Engineer: The target is a bacterial (2Fe-2S)-binding protein: MVTTDDKRQVAVTIRHQGDERVHKLRRGLGFQALAAAAPTPIEFDCRAADCGICVIRVTEHPEHLSPPTTGERDFLTAMRAAPDERLACQCRVLGDVTVEVDDYGPG

The starting design is a 75-residue minibinder: SDEYLEAMREIARNLVRRFEELLKQGKKGEELRAAIQEANREAAALMKEVPSDELARKIKKIFKEAHLRIKALAQ

A model of the two together, with the target as the first chain:
Amino acid sequence: MVTTDDKRQVAVTIRHQGDERVHKLRRGLGFQALAAAAPTPIEFDCRAADCGICVIRVTEHPEHLSPPTTGERDFLTAMRAAPDERLACQCRVLGDVTVEVDDYGPG
Amino acid sequence: SDEYLEAMREIARNLVRRFEELLKQGKKGEELRAAIQEANREAAALMKEVPSDELARKIKKIFKEAHLRIKALAQ
């Protein structure tokens, strides 16, 4: 039985280059669902933990994201990700969360 | 130190060139994914040798930019 709590919205705050926007997302959906409603700075392509363009840093409430998938963990390890980095395409959002797009700055 | 950045730039250039060639041939998902996975293996091997987190961060930037470029090519 699906309860109303399963469909409750969560607040997703996305920061990039000094901009910040708060999005509402149905609990349990992934970051990809935000792009259908409004532009976001998070880029997606492979959606299979192969390319890494969706990398984010989780600045608040990392425990509100689903655990890393096996492919995500392997990619992040191989690419020496920082401890707060995740692949957005591999995440389900289970509660309010704040993330920042990591473009690694000027070269 | 610049040798690591140049190695990654070469991996990135080879990926983009191979991707362009596959697209011109009308190739689809499996061959495109295989090219990406090979570049990922080369990048991972390079990352094991990189001596600092600062350099690794610069390499991650090159890697991400290459993937953004191949996304644009596929559109």

Where do they meet?

Analyst: The binder's second and third helices cover a site made largely of loops. Binder Ala43, Met47, Lys60 and Phe63 surround target Met79, while binder Arg57, Lys60, Lys61 and Lys64 lie against target Tyr104. Binder Lys64, His67 and Leu68 cover target Ile53, and basic side chains pair with target Glu43, Asp50 and Glu85. All structures and outcomes here are computed, with no experimental confirmation.

Engineer: The baseline is the best design so far, and each step is made from it. Suppose M47Y+V50E were introduced into the binder. What would happen to its binding?

Analyst: It would probably weaken greatly. Met47 in helix 2 and Val50 in the following loop hydrogen-bond to target Arg80 through their backbones, and Met47 also rests against target Met79 and Arg80. Neither replacement holds a lasting contact, and the binder shifts, bringing helix 1 against those target residues.

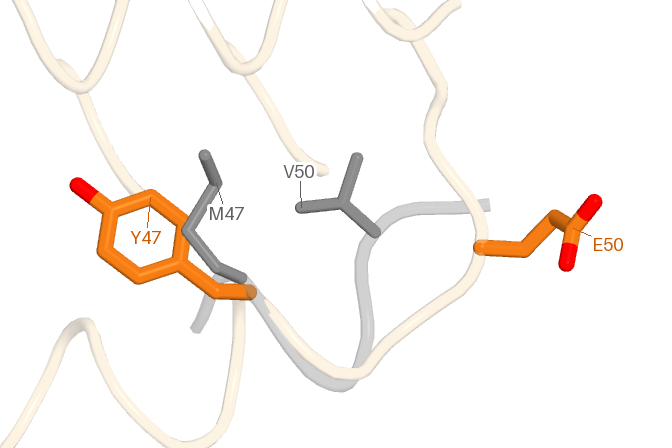
M47Y+V50E with the old binder laid onto the new pose, old side chains gray and new ones orange; target residues, otherwise blue, are too distant to draw. Dashes in these pictures mark polar contacts in a single prediction; some don't hold up in repeat predictions, and the text doesn't count them.

Engineer: Does E20R+K60R compromise recognition of the target?

Analyst: Yes, predicted recognition suffers badly. Position 20 in helix 1 has no stable target contact either way. In helix 3, Arg60 keeps lysine's salt bridge to target Glu85, but leaves target Tyr104 and moves its hydrogen bond from the target's Arg80 backbone to Met79. Binder Arg57 also leaves Tyr104. Neither substitution can be blamed separately.

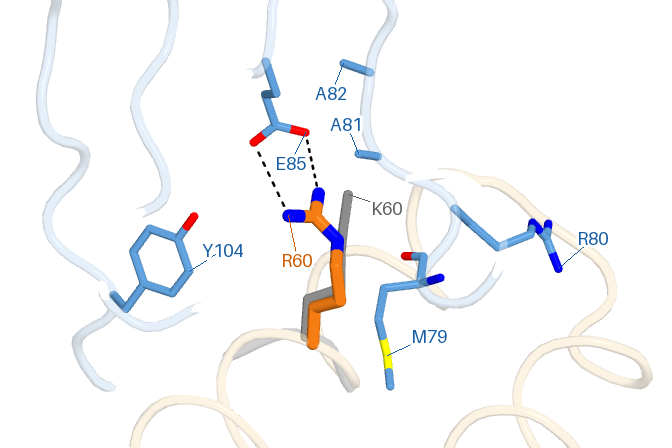
K60R with target Met79, Arg80, Glu85 and Tyr104.

Engineer: How does the M47F+A56L variant stack up against the baseline on binding?

Analyst: Roughly level in the prediction, so it is not kept. Phe47 preserves the contact with target Met79 and the backbone bond to target Arg80, but stops packing against that arginine. Leu56 in helix 3 now packs there, where alanine hardly reaches, while binder Asp53 loses its salt bridge to it. Gains and losses may cancel.

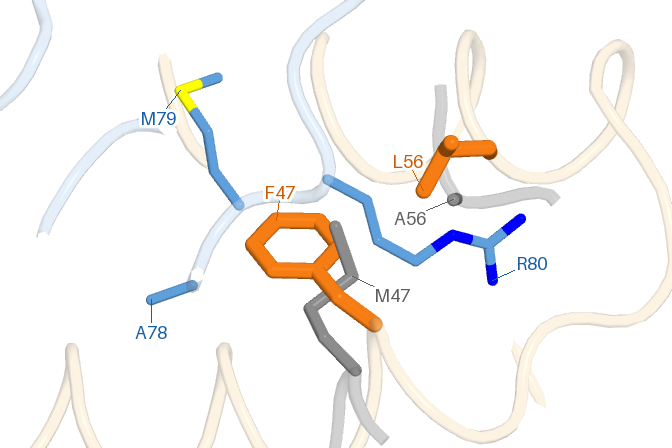
M47F+A56L with target Ala78, Met79 and Arg80.

Engineer: Is binding to the target worse or better with Q37R+L68W?

Analyst: Much worse, as modelled. In the baseline, Gln37 in helix 2 grazes target Asp50, and Leu68 in helix 3 fits against target Glu43 and Ile53. Tryptophan may be too bulky there, but the variant has no reliable placement to show a cause.

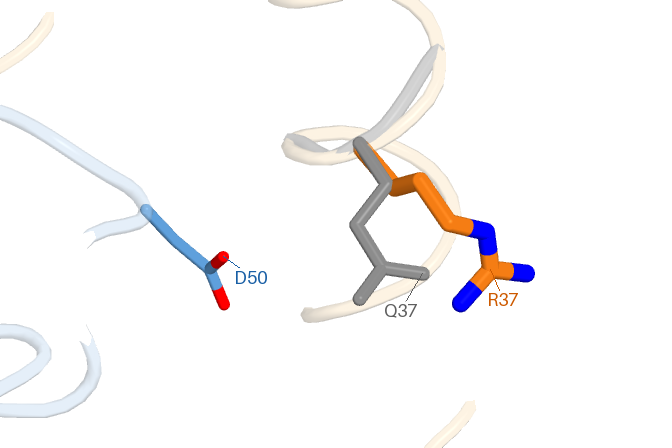
Q37R laid onto the earlier design's pose, with target Asp50.

Engineer: Suppose the binder carried N40D+S52L. What would happen?

Analyst: Binding would probably weaken. Asn40 in helix 2 hydrogen-bonds to the backbone of target Asp50, and Asp40 loses that bond. Aspartate lacks the amide donor and brings a negative charge near another, which may explain the decline. Binder loop position 52 only brushes target Arg80 with either side chain.

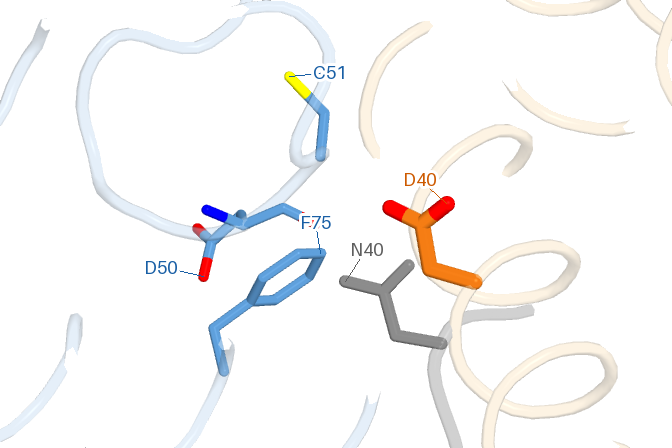
N40D with target Asp50, Cys51 and Phe75.

Engineer: Does A56V+K60R compromise recognition?

Analyst: No, predicted recognition improves, and this becomes the baseline. Val56 rests against target Arg80, which alanine scarcely reaches. Arg60 keeps the contacts with target Met79, Glu85 and Tyr104 and gains a hydrogen bond to Tyr104, though the bonds from binder positions 60 and 64 to the target backbone go. Since K60R fares badly alongside E20R, arginine alone is no guarantee; the accompanying substitution matters.

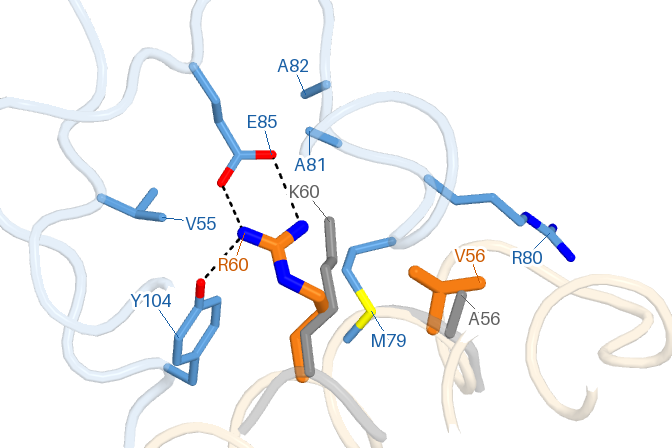
A56V+K60R with target Met79, Arg80, Glu85 and Tyr104.

Engineer: How does A44S+R60E stack up against that baseline?

Analyst: Far behind on predicted binding, with no dependable pose. Ala44 in helix 2 only skims target Ala78, whereas Arg60 pairs with target Glu85. Reversing that charge plausibly turns attraction into repulsion, although the serine may contribute.

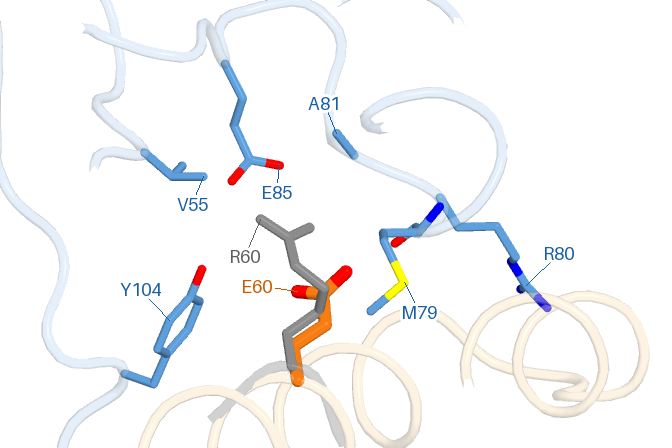
R60E laid onto the earlier design's pose, with target Met79, Glu85 and Tyr104.

Engineer: Is binding worse or better with N40S+R57E?

Analyst: It is expected to be much worse. Ser40 retains the bond to the backbone of target Asp50. In the baseline, Arg57 in helix 3 pairs with target Asp102 and lies against target Tyr104. Glu57 does neither, and binder Arg60 also loses Tyr104. An acid seems poorly suited beside the target's aspartate.

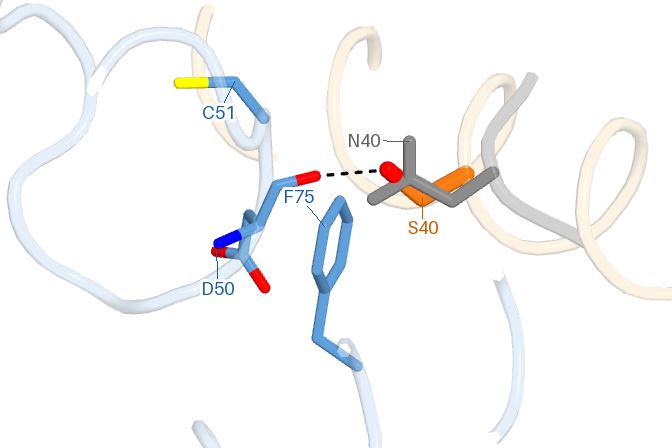
N40S with target Asp50, Cys51 and Phe75.

Engineer: Suppose R33E+R60L were introduced. What would happen to binding?

Analyst: It would likely fall sharply, and the binder cannot be placed with confidence. Arg33 in helix 2 is only marginally in touch with target Asp50 in this baseline, but glutamate could be repelled there. Leu60 cannot supply arginine's salt bridge to target Glu85 or its hydrogen bond to target Tyr104.

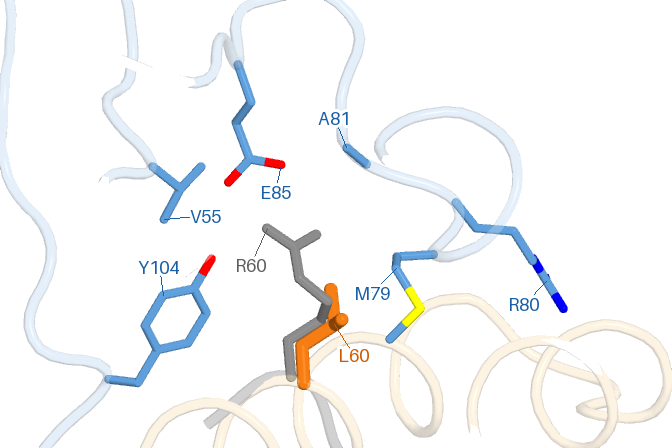
R60L with target Met79, Glu85 and Tyr104.

Engineer: Does V56F+H67I compromise recognition?

Analyst: Yes, severely, according to the prediction. Val56 sits against target Arg80, and His67, farther along helix 3, against target Cys51 and Ile53. Phenylalanine might crowd the first spot and branched isoleucine might fit the second poorly, but without a trustworthy pose both are guesses.

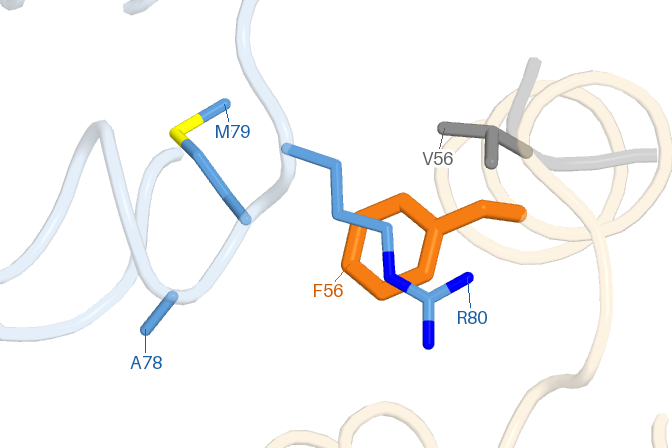
V56F with target Ala78, Met79 and Arg80.

Engineer: How does K64E+K71Q compare with the baseline?

Analyst: Far behind in modelled binding, with no settled placement. In helix 3, Lys64 lies on target Ile53, while Lys71 pairs with target Glu43, bonds to the backbone of target Phe44 and touches target Asp45. Removing these positive charges and adding a negative one probably suits this acidic surface poorly.

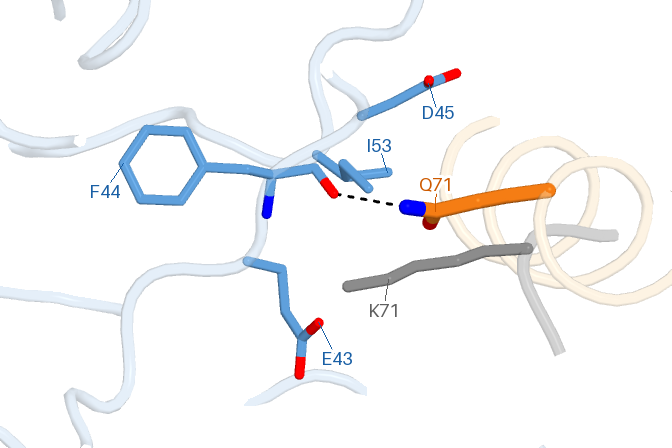
K71Q with target Glu43, Phe44, Asp45 and Ile53.

Engineer: Is binding worse or better with M47R+K61R?

Analyst: Much worse, by prediction. Arg47 keeps methionine's contacts with target Met79 and Arg80 and adds a bond to the backbone of target Ala78. Arg61 in helix 3 stays on target Tyr104 but loses lysine's bond to the backbone of target Gly105. Binder Ala43, Arg57 and Arg60 each lose a contact, suggesting that the larger side chains disturb their neighbours' fit.

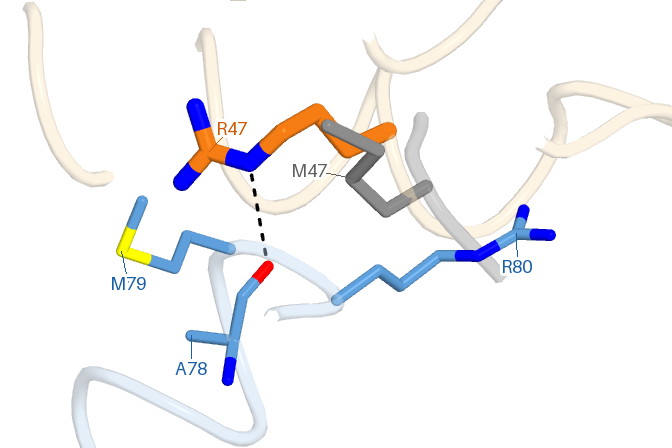
M47R with target Ala78, Met79 and Arg80.

Engineer: Suppose the step were R60S+L68Y. What would happen?

Analyst: Binding would probably weaken a great deal, and no credible pose emerges. Serine is presumably too short to replace Arg60 across target Met79, Glu85 and Tyr104. Tyrosine may also crowd the place Leu68 occupies by target Glu43 and Ile53.

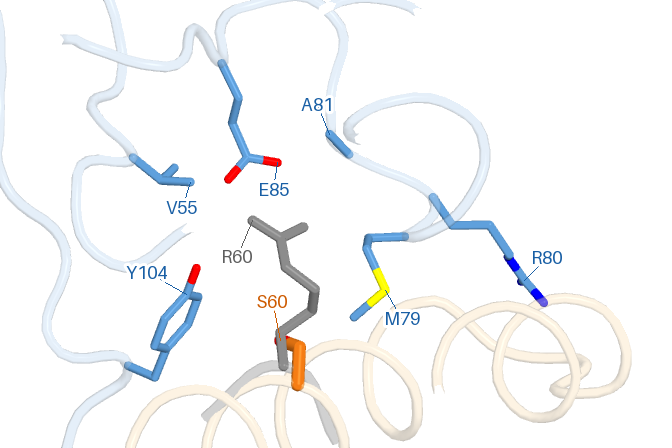
R60S laid onto the earlier design's pose, with target Met79, Glu85 and Tyr104.

Engineer: Does V50Q+R57M compromise recognition?

Analyst: Yes, the predicted loss is large. Gln50 keeps the backbone bond to target Arg80. Met57 stays against target Tyr104 and removes a like-charge encounter with the target's own Arg57, but gives up the salt bridge to target Asp102. Binder Ala43 and Phe63 also leave target Met79. Packing alone may be insufficient at binder position 57.

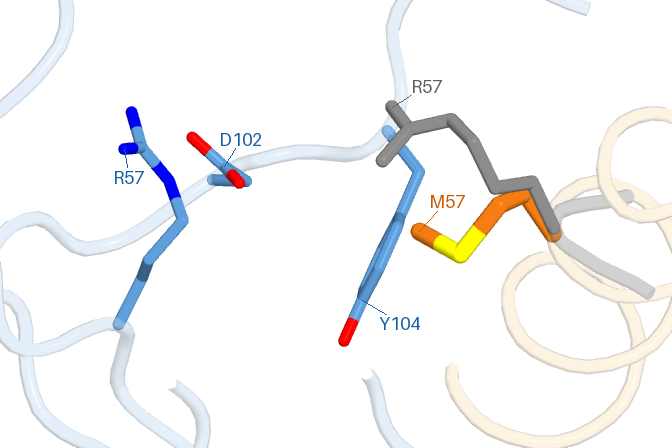
R57M with target Arg57, Asp102 and Tyr104.

Engineer: How does K61L+L68V stack up against the baseline?

Analyst: Far behind on computed binding. Leu61 still touches target Tyr104 but lacks an amine to bond with the backbone of target Gly105. The shorter Val68 keeps target Ile53 and loses target Glu43. Binder Arg57 and Arg60 also lose contacts with Tyr104, so the damage may extend beyond the substituted positions.

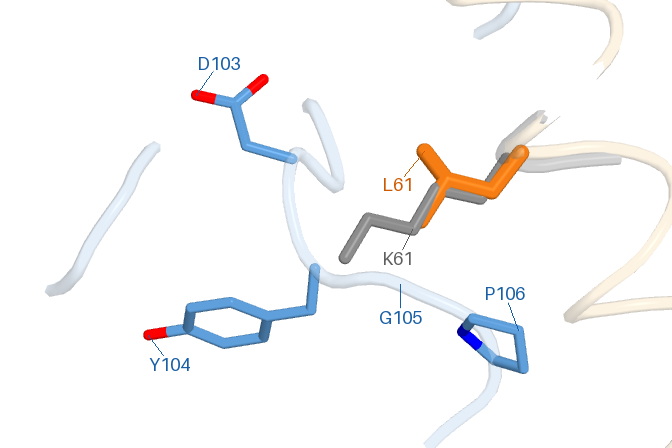
K61L with target Asp103, Tyr104, Gly105 and Pro106.

Engineer: Is binding worse or better with A44M+H67M?

Analyst: It is predicted to be much worse. Met44 packs against target Phe75 and Ala78, reaching farther than alanine, while Met67 keeps target Ile53 and trades target Cys51 for Asp45. Binder Ala43 and Phe63 lose target Met79, and Phe63 also loses target Phe75. The new packing may come at the expense of the existing fit.

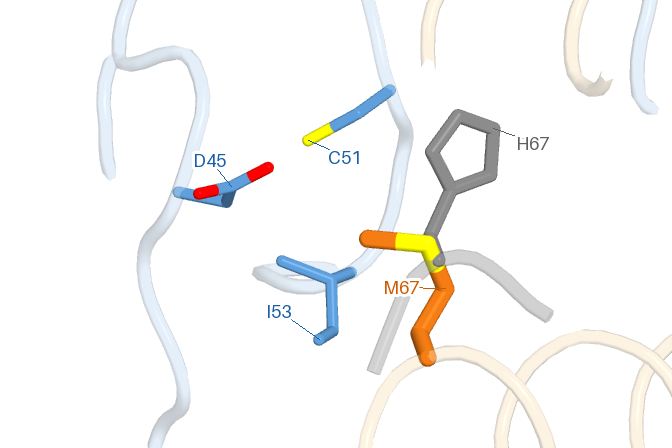
H67M with target Asp45, Cys51 and Ile53.

Engineer: Suppose A43V+F63N were introduced. What would happen to binding?

Analyst: It would likely improve, and both substitutions join the baseline. Val43 in helix 2 keeps alanine's contact with target Met79 using a larger nonpolar side chain. Asn63 in helix 3 gives up phenylalanine's packing against target Phe75 and Met79. Elsewhere, binder Arg33, Asn40 and Met47 gain packing against target Asp50, Met79 and Arg80, respectively. Redistributing bulk may let helix 2 settle closer, but the credit belongs to the pair.

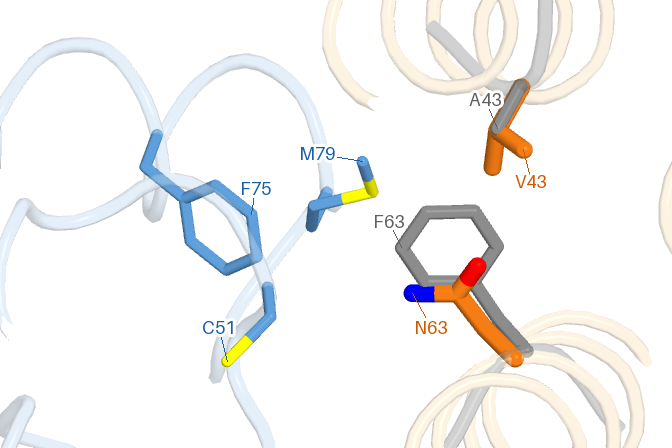
A43V+F63N with target Cys51, Phe75 and Met79.

Engineer: Does V50I+K64Q compromise recognition?

Analyst: Yes, modelled recognition declines. Ile50 retains the backbone bond to target Arg80, and Gln64 keeps target Ile53 while adding target Tyr104. Binder Lys61 loses its bond to the backbone of target Gly105. That loss or the missing positive charge may matter, as contacts at the substituted positions do not explain the result.

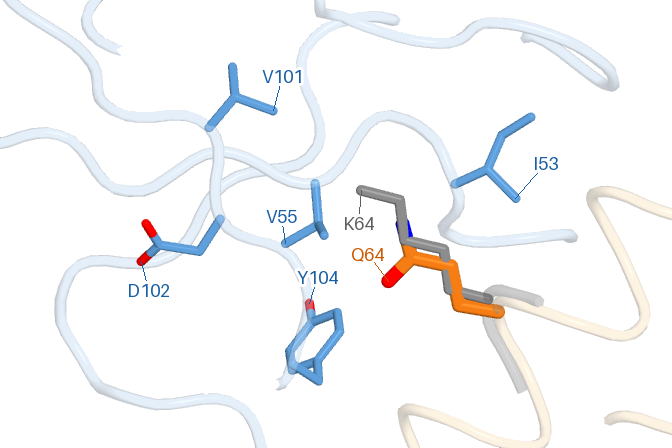
K64Q with target Ile53, Asp102 and Tyr104.

Engineer: How does V43Y+R57P stack up against the baseline?

Analyst: Far behind on predicted binding. Tyr43 reaches target Phe75 as well as Met79, but binder Arg33 and Ile36 stop packing against target Asp50, and Asn40 leaves target Met79. Pro57 loses the salt bridge to target Asp102 and hardly reaches target Tyr104. Tyrosine may push helix 2 away, and proline may distort helix 3.

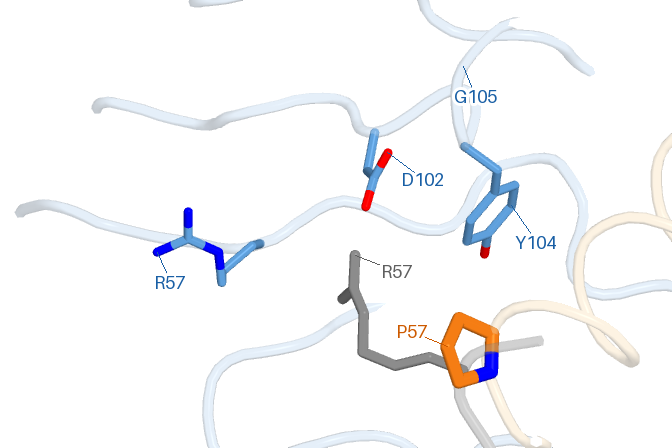
R57P with target Arg57, Asp102, Tyr104 and Gly105.

Engineer: Which design comes out best overall?

Analyst: The one carrying A43V+A56V+K60R+F63N. Its predicted binding is far better than the starting design's, and its interface is modelled with confidence.

Its sequence is: SDEYLEAMREIARNLVRRFEELLKQGKKGEELRAAIQEANREVAALMKEVPSDELVRKIRKINKEAHLRIKALAQ

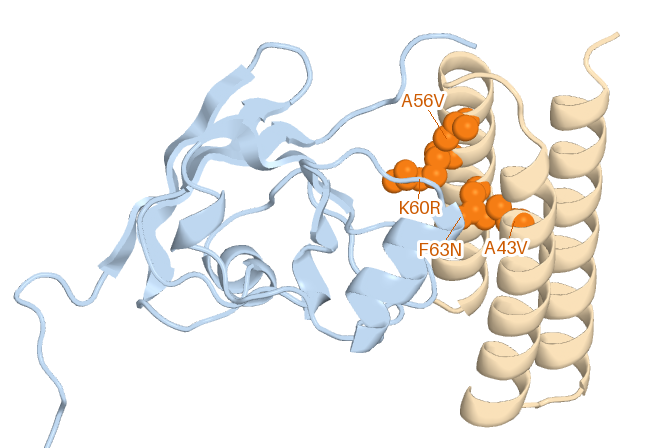
The final complex, with the target pale blue, the binder pale orange and side chains that differ from the start as orange spheres.

Engineer: What does this target want from a binder?

Analyst: The predictions favor long, basic side chains along helix 3. Binder Arg57, Arg60 and Lys71 pair with target Asp102, Glu85 and Glu43, respectively. Both arginines and binder Lys61 lie against target Tyr104, with the lysine also bonding to the target backbone just beyond it. Binder Lys64, His67 and Leu68 cover target Ile53.

Around target Met79 and Arg80, they favor moderately sized nonpolar residues, namely binder Val43, Met47 and Val56, with asparagine at 63 accompanying Val43. Binder Val50 contributes through its backbone, while binder Arg33 and Asn40 offer target Asp50 a positive charge and a hydrogen bond.

They argue against acids at binder positions facing the target's acidic loops, against losing the basic side chains of helix 3 and against proline within it. Variants with aromatic rings at binder positions 43, 56 or 68 also fare poorly, and added contacts can come with losses nearby. Because every step changes two residues, these preferences for single positions remain inferences.